The target is an anti-sigma factor antagonist from Bacillota. Its site combines hydrophobic helix surfaces with neighbouring loops, and the binder is a nanobody.

Target sequence: MEFKLESKNTDEFLVLYPMGELDVYNTKKFKEKSIKLYEKDKKDILFDCKELEYLDSTGLGSLIYILKEVEKNDNKIVIENLNPQIMKLFKITKLEDMFEIRG

Starting nanobody: QVQLQESGGGLVQAGGSLRLSCAASGFIVNKDISGWYRQAPGKEREFVAWILKSGYAKYADSVKGRFTISRDNAKNTVYLQMNSLKPEDTAVYYCARFMVISDAILSYWGQGTQVTVSS

A model of the two together, with the target as the first chain:
């Protein structure tokens, strides 16, 4: 599955839609595009992960990198619609303590 | 076949230190999350620490400031330096590696190494 990142602005959030597999082959592009979009208005980020199919440690590292950047401006990251297997990974690694997870 | 082997456990007095090692054999995708978990008798296995290939690490609150996780990518080995040990740290320590592949979580666990901290 080819990785894609779509975006939408609302009053409250920069909404990002990662689609496909987030791994070593696309994490650099994912980080760079996410930060570029964030810097335009510096709003909280909402990741809508409905179409995110795969995530490894490189992908997790990119999410943490983005979190650290937005926290510099007192922003937060909300994550929605993680598939059940990725949600299990977040729970066993306690990443749910770092990100606001919504259903 | 992926196998994980812990070493470095033992008996230590409170306030002491131990260093655990977790060597992997077989093929392992270097994109996994490497971590340490522990289980005391009669209790559920609990999170201790994990580390990403980048070096970013997360710790349980109960060990923050006392334990340090590190990795040697050339040796495919992960370490847990445990300082200022307390009797409450007594447990079997397991190293683990996780990744999501398609619709599944792949999890690999070592056999465990006993750490006993006497008062």
């Amino acid at each position: 599955m080819e990785f894609k990142l779509e975006s939408k602005n609302t009053d409250e959030f920069l909404v990002l839609y990662p689609m496909g597999e987030l791994d070593v082959y696309n994490t650099k592009k994912f980080k760079e595009k996410s930060i570029k979009l964030y810097e335009k208005d510096k709003k909280d980020i909402l990741f809508d992960c409905k179409e995110l199919e795969y995530l490894d440690s490189t992908g997790l590292g990119s999410l943490i990198y983005i979190l650290k950047e937005v926290e510099k401006n007192d922003n937060k990251i909300v994550i929605e619609n993680l598939n059940p297997q990725i949600m299990k990974l977040f729970k066993i690694t306690k990443l749910e303590d770092m990100f606001e997870i919504r259903g | 076949q992926v196998q994980l082997q812990e070493s470095g456990g033992g008996l230590v007095q409170a306030g002491g230190s131990l260093r655990l090692s977790c060597a992997a054999s077989g093929f392992i995708v270097n994109k996994d999350i490497s971590g340490w978990y522990r289980q005391a008798p009669g209790k559920e296995r609990e999170f201790v620490a994990w580390i990403l290939k980048s070096g970013y690490a997360k710790y349980a609150d109960s060990v923050k400031g006392r334990f340090t996780i590190s990795r040697d990518n050339a040796k495919n080995t992960v370490y847990l330096q445990m300082n200022s040990l307390k009797p409450e740290d007594t447990a079997v320590y397991y190293c683990a590696r996780f990744m999501v592949i398609s619709d599944a979580i792949l999890s690999y666990w070592g056999q465990g190494t006993q750490v006993t901290v006497s008062s």

The site includes target S57, L60 and I64 on one helical stretch, Q85, L89, I92 and T93 on another, and the loop residues Y54 and K94. Numbering is sequential along each chain and follows no antibody scheme. Every structure, and every gain, loss or lack of change, is computed rather than measured. Each design edits the template, the best nanobody so far.

## Design 1

What does F98P/I105L do in CDR3? It is predicted to weaken binding. In the template, F98 rests on target I92, and I105 on target Q85, K88 and L89. The variant cannot be placed reliably, and the two edits cannot be judged separately here.

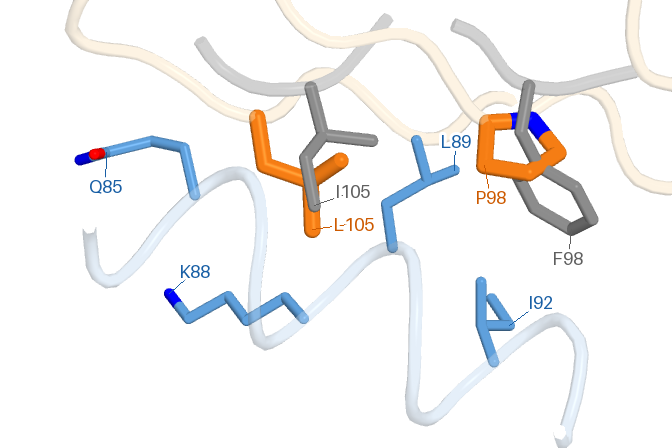
F98P/I105L near target Q85, K88, L89 and I92, with old side chains gray, new ones orange and target residues blue. Dashes in these pictures mark polar contacts in a single prediction; some don't hold up in repeat predictions, and the text doesn't count them.

## Design 2

Does K31L in CDR1 matter? Predicted binding is about unchanged, and the template stays. K31 touches target D56 and hydrogen-bonds through backbone to target S57. L31 holds no lasting contact, which suggests these interactions add little.

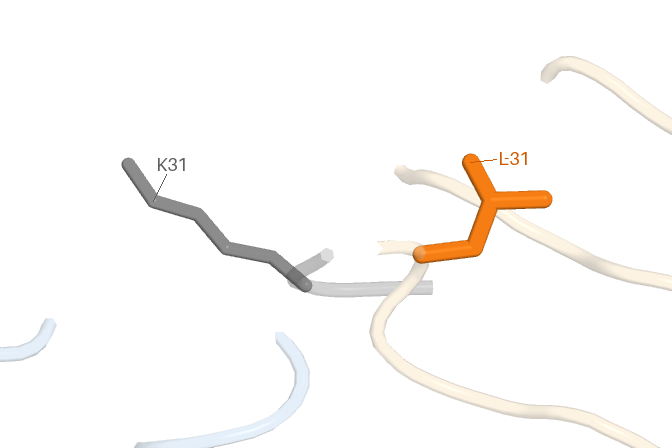
K31L, with the old binder laid onto the new pose and no target residue close enough to draw.

## Design 3

How does K53S/V100L fare? It is predicted to bind more tightly and becomes the template. In CDR2, S53 hydrogen-bonds to target S57, where lysine had no stable contact. In CDR3, the longer L100 keeps target Q85 and I86 and trades L89 for Y54, adding a backbone hydrogen bond there. Binder K31 loses a bond to target S57. Either edit could explain the gain.

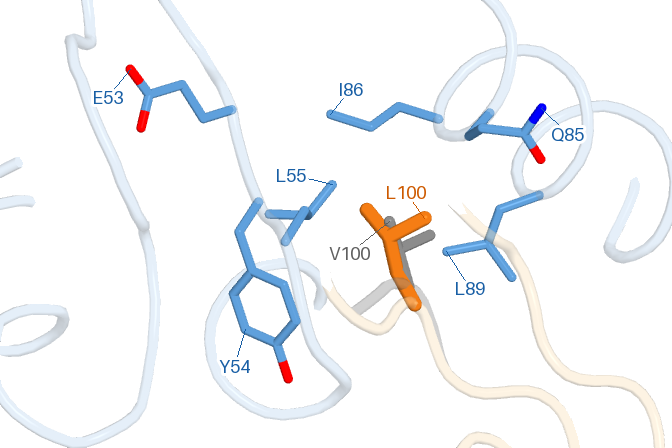
V100L among target E53, Y54, L55, Q85, I86 and L89.

## Design 4

What follows from S53T/F98Y? The pair is predicted to diminish binding. T53 loses serine's hydrogen bonds and only grazes target S57 and T58, while binder Y56 leaves target M98. Y98 still meets target I92. The added methyl or the added hydroxyl may fit poorly.

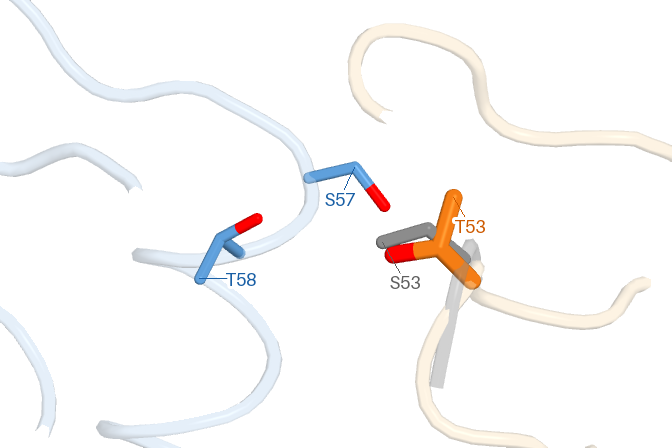
S53T beside target S57 and T58.

## Design 5

What about F98N alone? It is predicted to weaken binding greatly, leaving no dependable pose. A small polar amide probably cannot replace the phenyl ring against hydrophobic target I92.

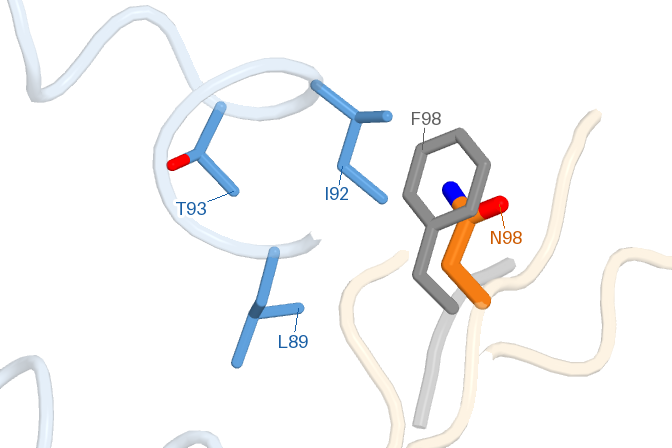
F98N near target L89, I92 and T93.

## Design 6

How does W50R in CDR2 compare? It is predicted to bind far more weakly, and its placement is uncertain. W50 lies against target T93 and L95 and hydrogen-bonds to the T93 backbone. Arginine can also donate hydrogen bonds, but its flexible, charged chain likely suits this patch less than an indole ring.

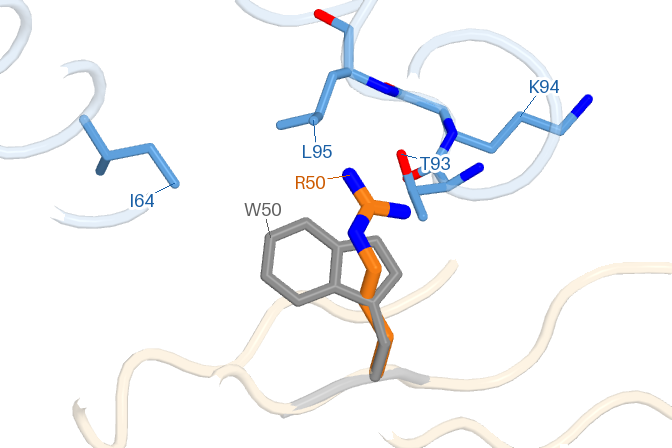
W50R laid onto the earlier design's pose, near target I64, T93, K94 and L95.

## Design 7

What is the effect of S53G/Y56F? Binding is predicted to stay about level, so neither edit is kept. Like tyrosine, F56 contacts target I64, K68 and M98, suggesting the hydroxyl is dispensable. G53 gives up the hydrogen bonds to target S57, so those may not be essential either.

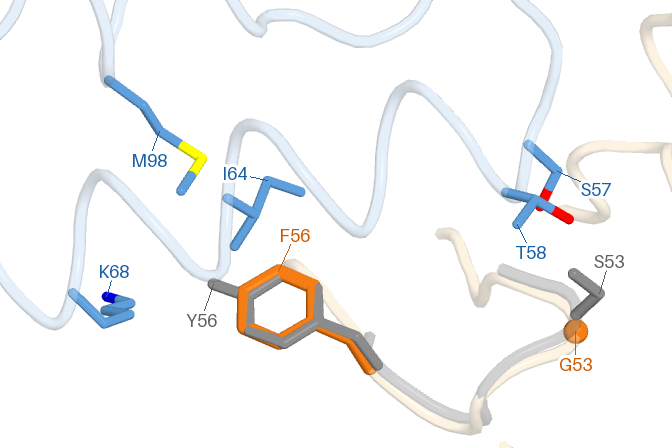
S53G/Y56F with target S57, T58, I64, K68 and M98.

## Design 8

Where does L52N/D103H lead? It is predicted to diminish binding sharply, with no trustworthy pose. L52 in CDR2 sits against target L60, whereas D103 in CDR3 only brushes target Q85. Losing the hydrophobic leucine is the likelier cause, though it is not tested alone.

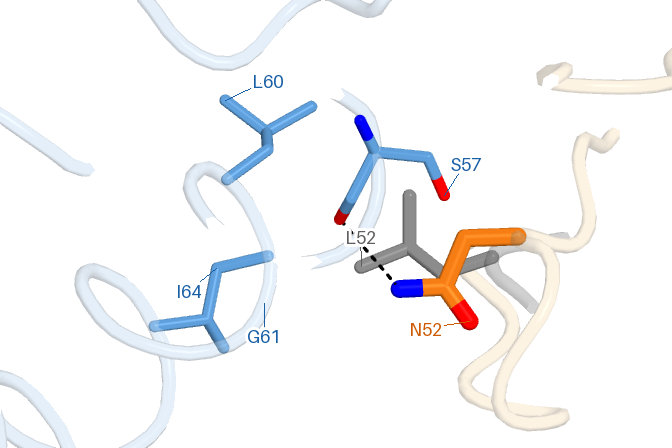
L52N near target S57, L60, G61 and I64.

## Design 9

What does K31Q/W50N change? It is predicted to weaken binding. N50 keeps its hold on target T93, including the hydrogen bond, but misses target L95. Binder Q31 and D32 lose their bonds to target S57, and binder I33 and Y56 leave target L60 and K68, respectively. A new bond from binder K58 to the target K94 backbone apparently cannot compensate.

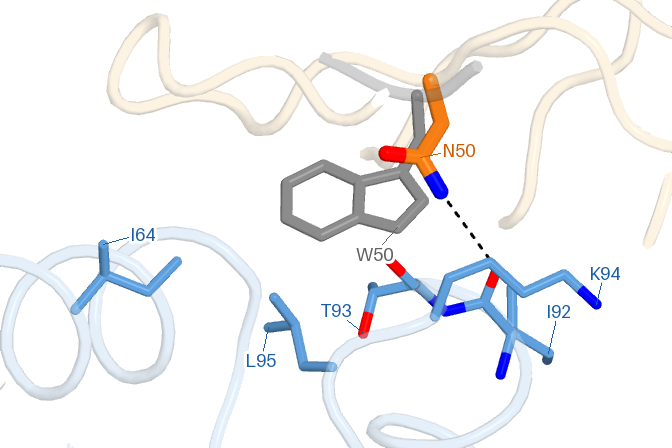
W50N beside target I64, I92, T93, K94 and L95.

## Design 10

And L52Q/I101F? This design is predicted to bind much more weakly and has no reliable pose. A polar amide again replaces the leucine facing target L60, a plausible cause. I101 in CDR3 only skims target Y54, but a bulkier ring there could also contribute.

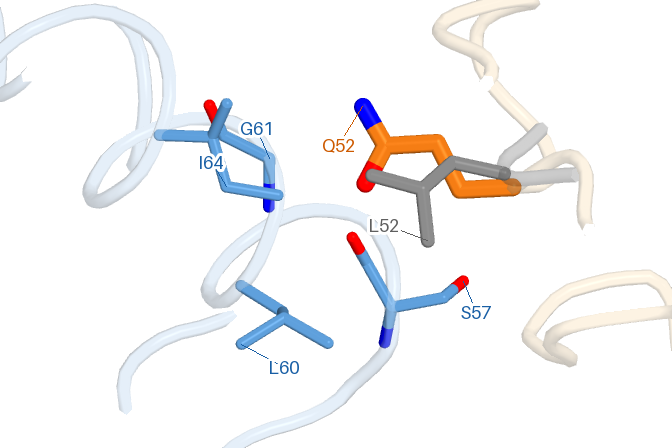
L52Q near target S57, L60, G61 and I64.

## Design 11

How does D32T/F98W perform? It is predicted to diminish binding. T32 in CDR1 keeps the backbone hydrogen bond to target S57, W98 stays on target I92, and binder I105 now reaches that residue too. These contacts do not explain the loss.

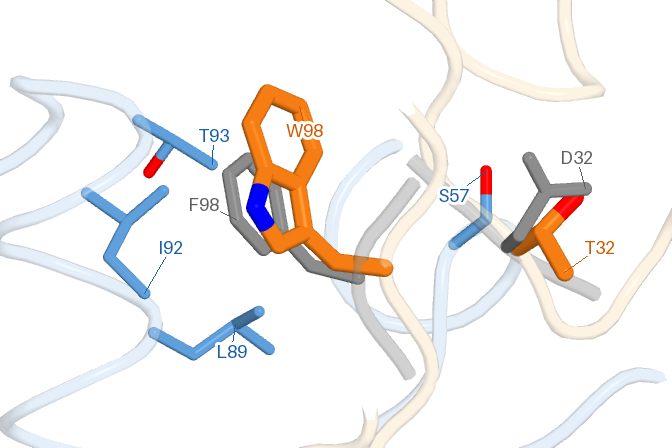
D32T/F98W with target S57, L89, I92 and T93.

## Design 12

What happens with W50Y/S53R? The pair is predicted to weaken binding severely, and the pose is unresolved. Tyrosine may not reproduce tryptophan's fit on target T93 and L95, and arginine may be too large beside target S57.

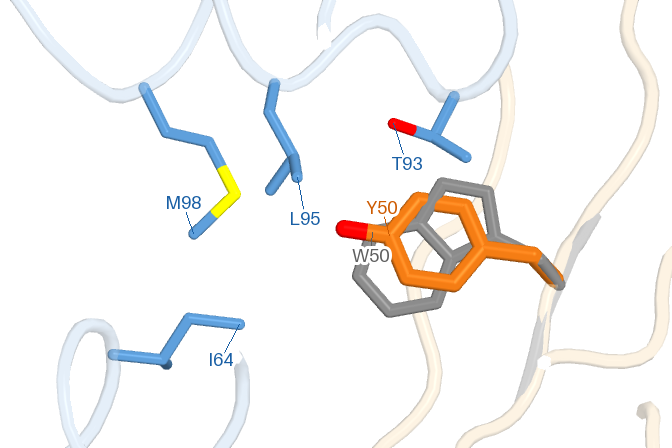
W50Y laid onto the earlier design's pose, near target I64, T93, L95 and M98.

## Design 13

What does D32G/I33L do in CDR1? The variant is predicted to bind more weakly. G32 loses the backbone bond to target S57, and L33 keeps target T93 but loses L60 and L89. Glycine's flexibility or leucine's different branching could be responsible.

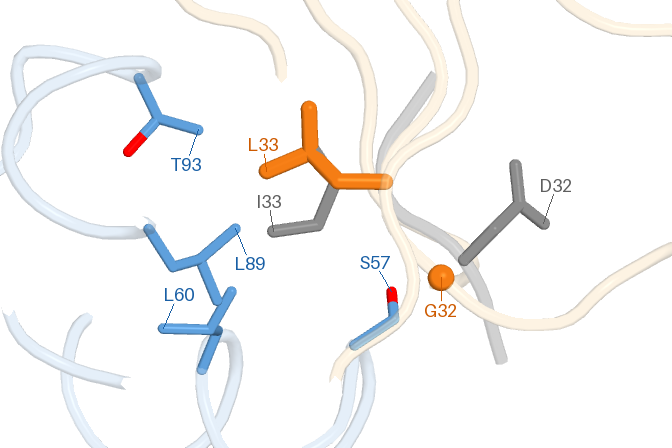
D32G/I33L near target S57, L60, L89 and T93.

## Design 14

How about I33Q alone? It is predicted to diminish binding greatly, with no convincing placement. I33 spans target L60, L89 and T93, a largely hydrophobic patch that probably offers an amide too few hydrogen-bond partners.

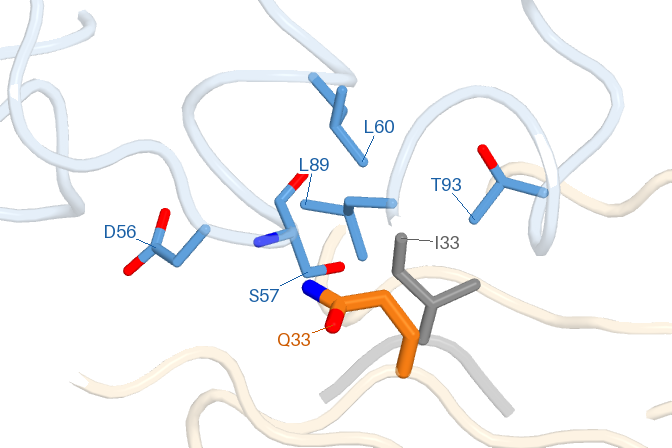
I33Q among target D56, S57, L60, L89 and T93.

## Design 15

What does I105L do by itself? It is predicted to boost binding greatly and enters the template. L105 keeps target K88 and L89 and adds a backbone hydrogen bond to target Q85, while binder L100 gains target L89. Moving the side-chain branch away from the backbone may let CDR3 settle better. In hindsight, F98P is the likely liability in design 1, although that template differs.

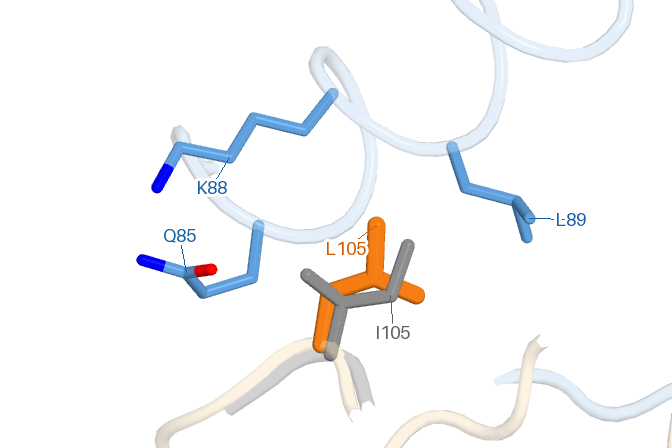
I105L beside target Q85, K88 and L89.

## Design 16

What comes of D32S/I101T? It is predicted to strengthen binding, and both edits join the template. S32 gives up its backbone bond and merely brushes target S57, while T101 skims target Y54 and Q85. Elsewhere, binder W50 gains target I64, binder K31 loses its bond to target S57, and the backbone bond to target Q85 passes from binder L105 to S102. The benefit may be indirect, through shifts in the loops.

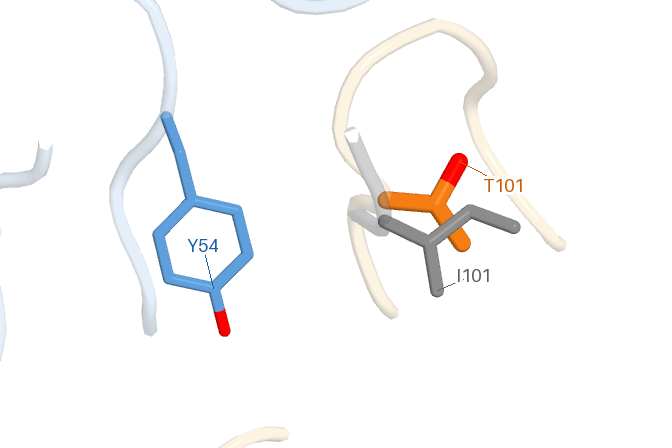
I101T beside target Y54.

## Design 17

How does A104V/L105V fare in CDR3? It is predicted to bind far more weakly. V104, like alanine, hardly reaches target Q85, and V105 touches target Q85, K88 and L89. Binder I33 gains target T93, but binder F98 and L100 lose target L89, and binder Y37 no longer rests on target I92. Adjacent residues branched near the backbone may distort the loop.

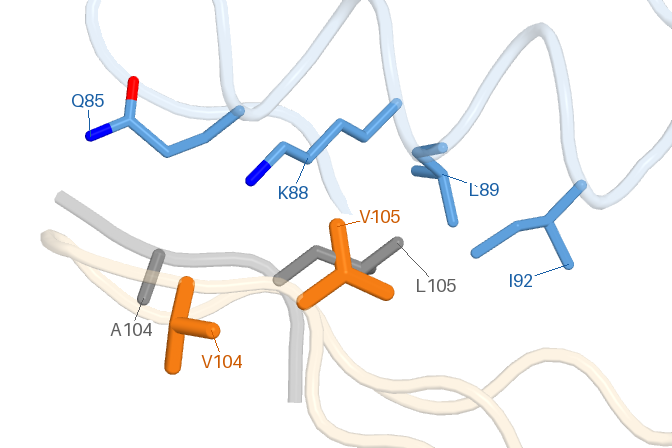
A104V/L105V near target Q85, K88, L89 and I92.

## The overall picture

Design 16 is the best of the series. It carries D32S/K53S/V100L/I101T/I105L and is predicted to bind far more tightly than the start, with a confidently modelled interface.

Final nanobody: QVQLQESGGGLVQAGGSLRLSCAASGFIVNKSISGWYRQAPGKEREFVAWILSSGYAKYADSVKGRFTISRDNAKNTVYLQMNSLKPEDTAVYYCARFMLTSDALLSYWGQGTQVTVSS

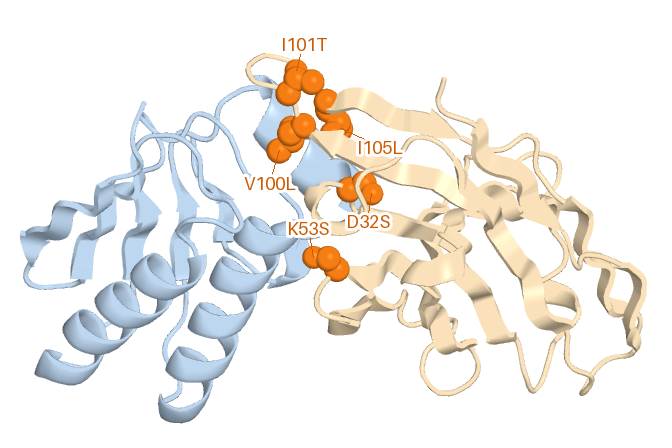
The whole final complex, with the target pale blue, the binder pale orange and side chains that differ from the start as orange spheres.

The predictions favor a hydrophobic centre on the binder: aliphatic I33 against target L60 and L89, L52 against target L60, aromatic W50 over target I64, T93 and L95, and F98 on target L89 and I92. In CDR3 they favor leucine at 105, against target K88 and L89, and probably at 100, reaching target Y54. Binder W50 and framework Y37 add hydrogen bonds to the target backbone at T93 and I92.

At the binder's rim, the predictions accept lysine or leucine at 31, and favor a small residue at 53, either tyrosine or phenylalanine at 56, and the small polar pair S32 and T101. They argue against amide or charged replacements in the hydrophobic centre and against branching near the backbone at 105. Even swapping one ring for another at 50 or 98 looks risky, though that evidence comes only from paired edits.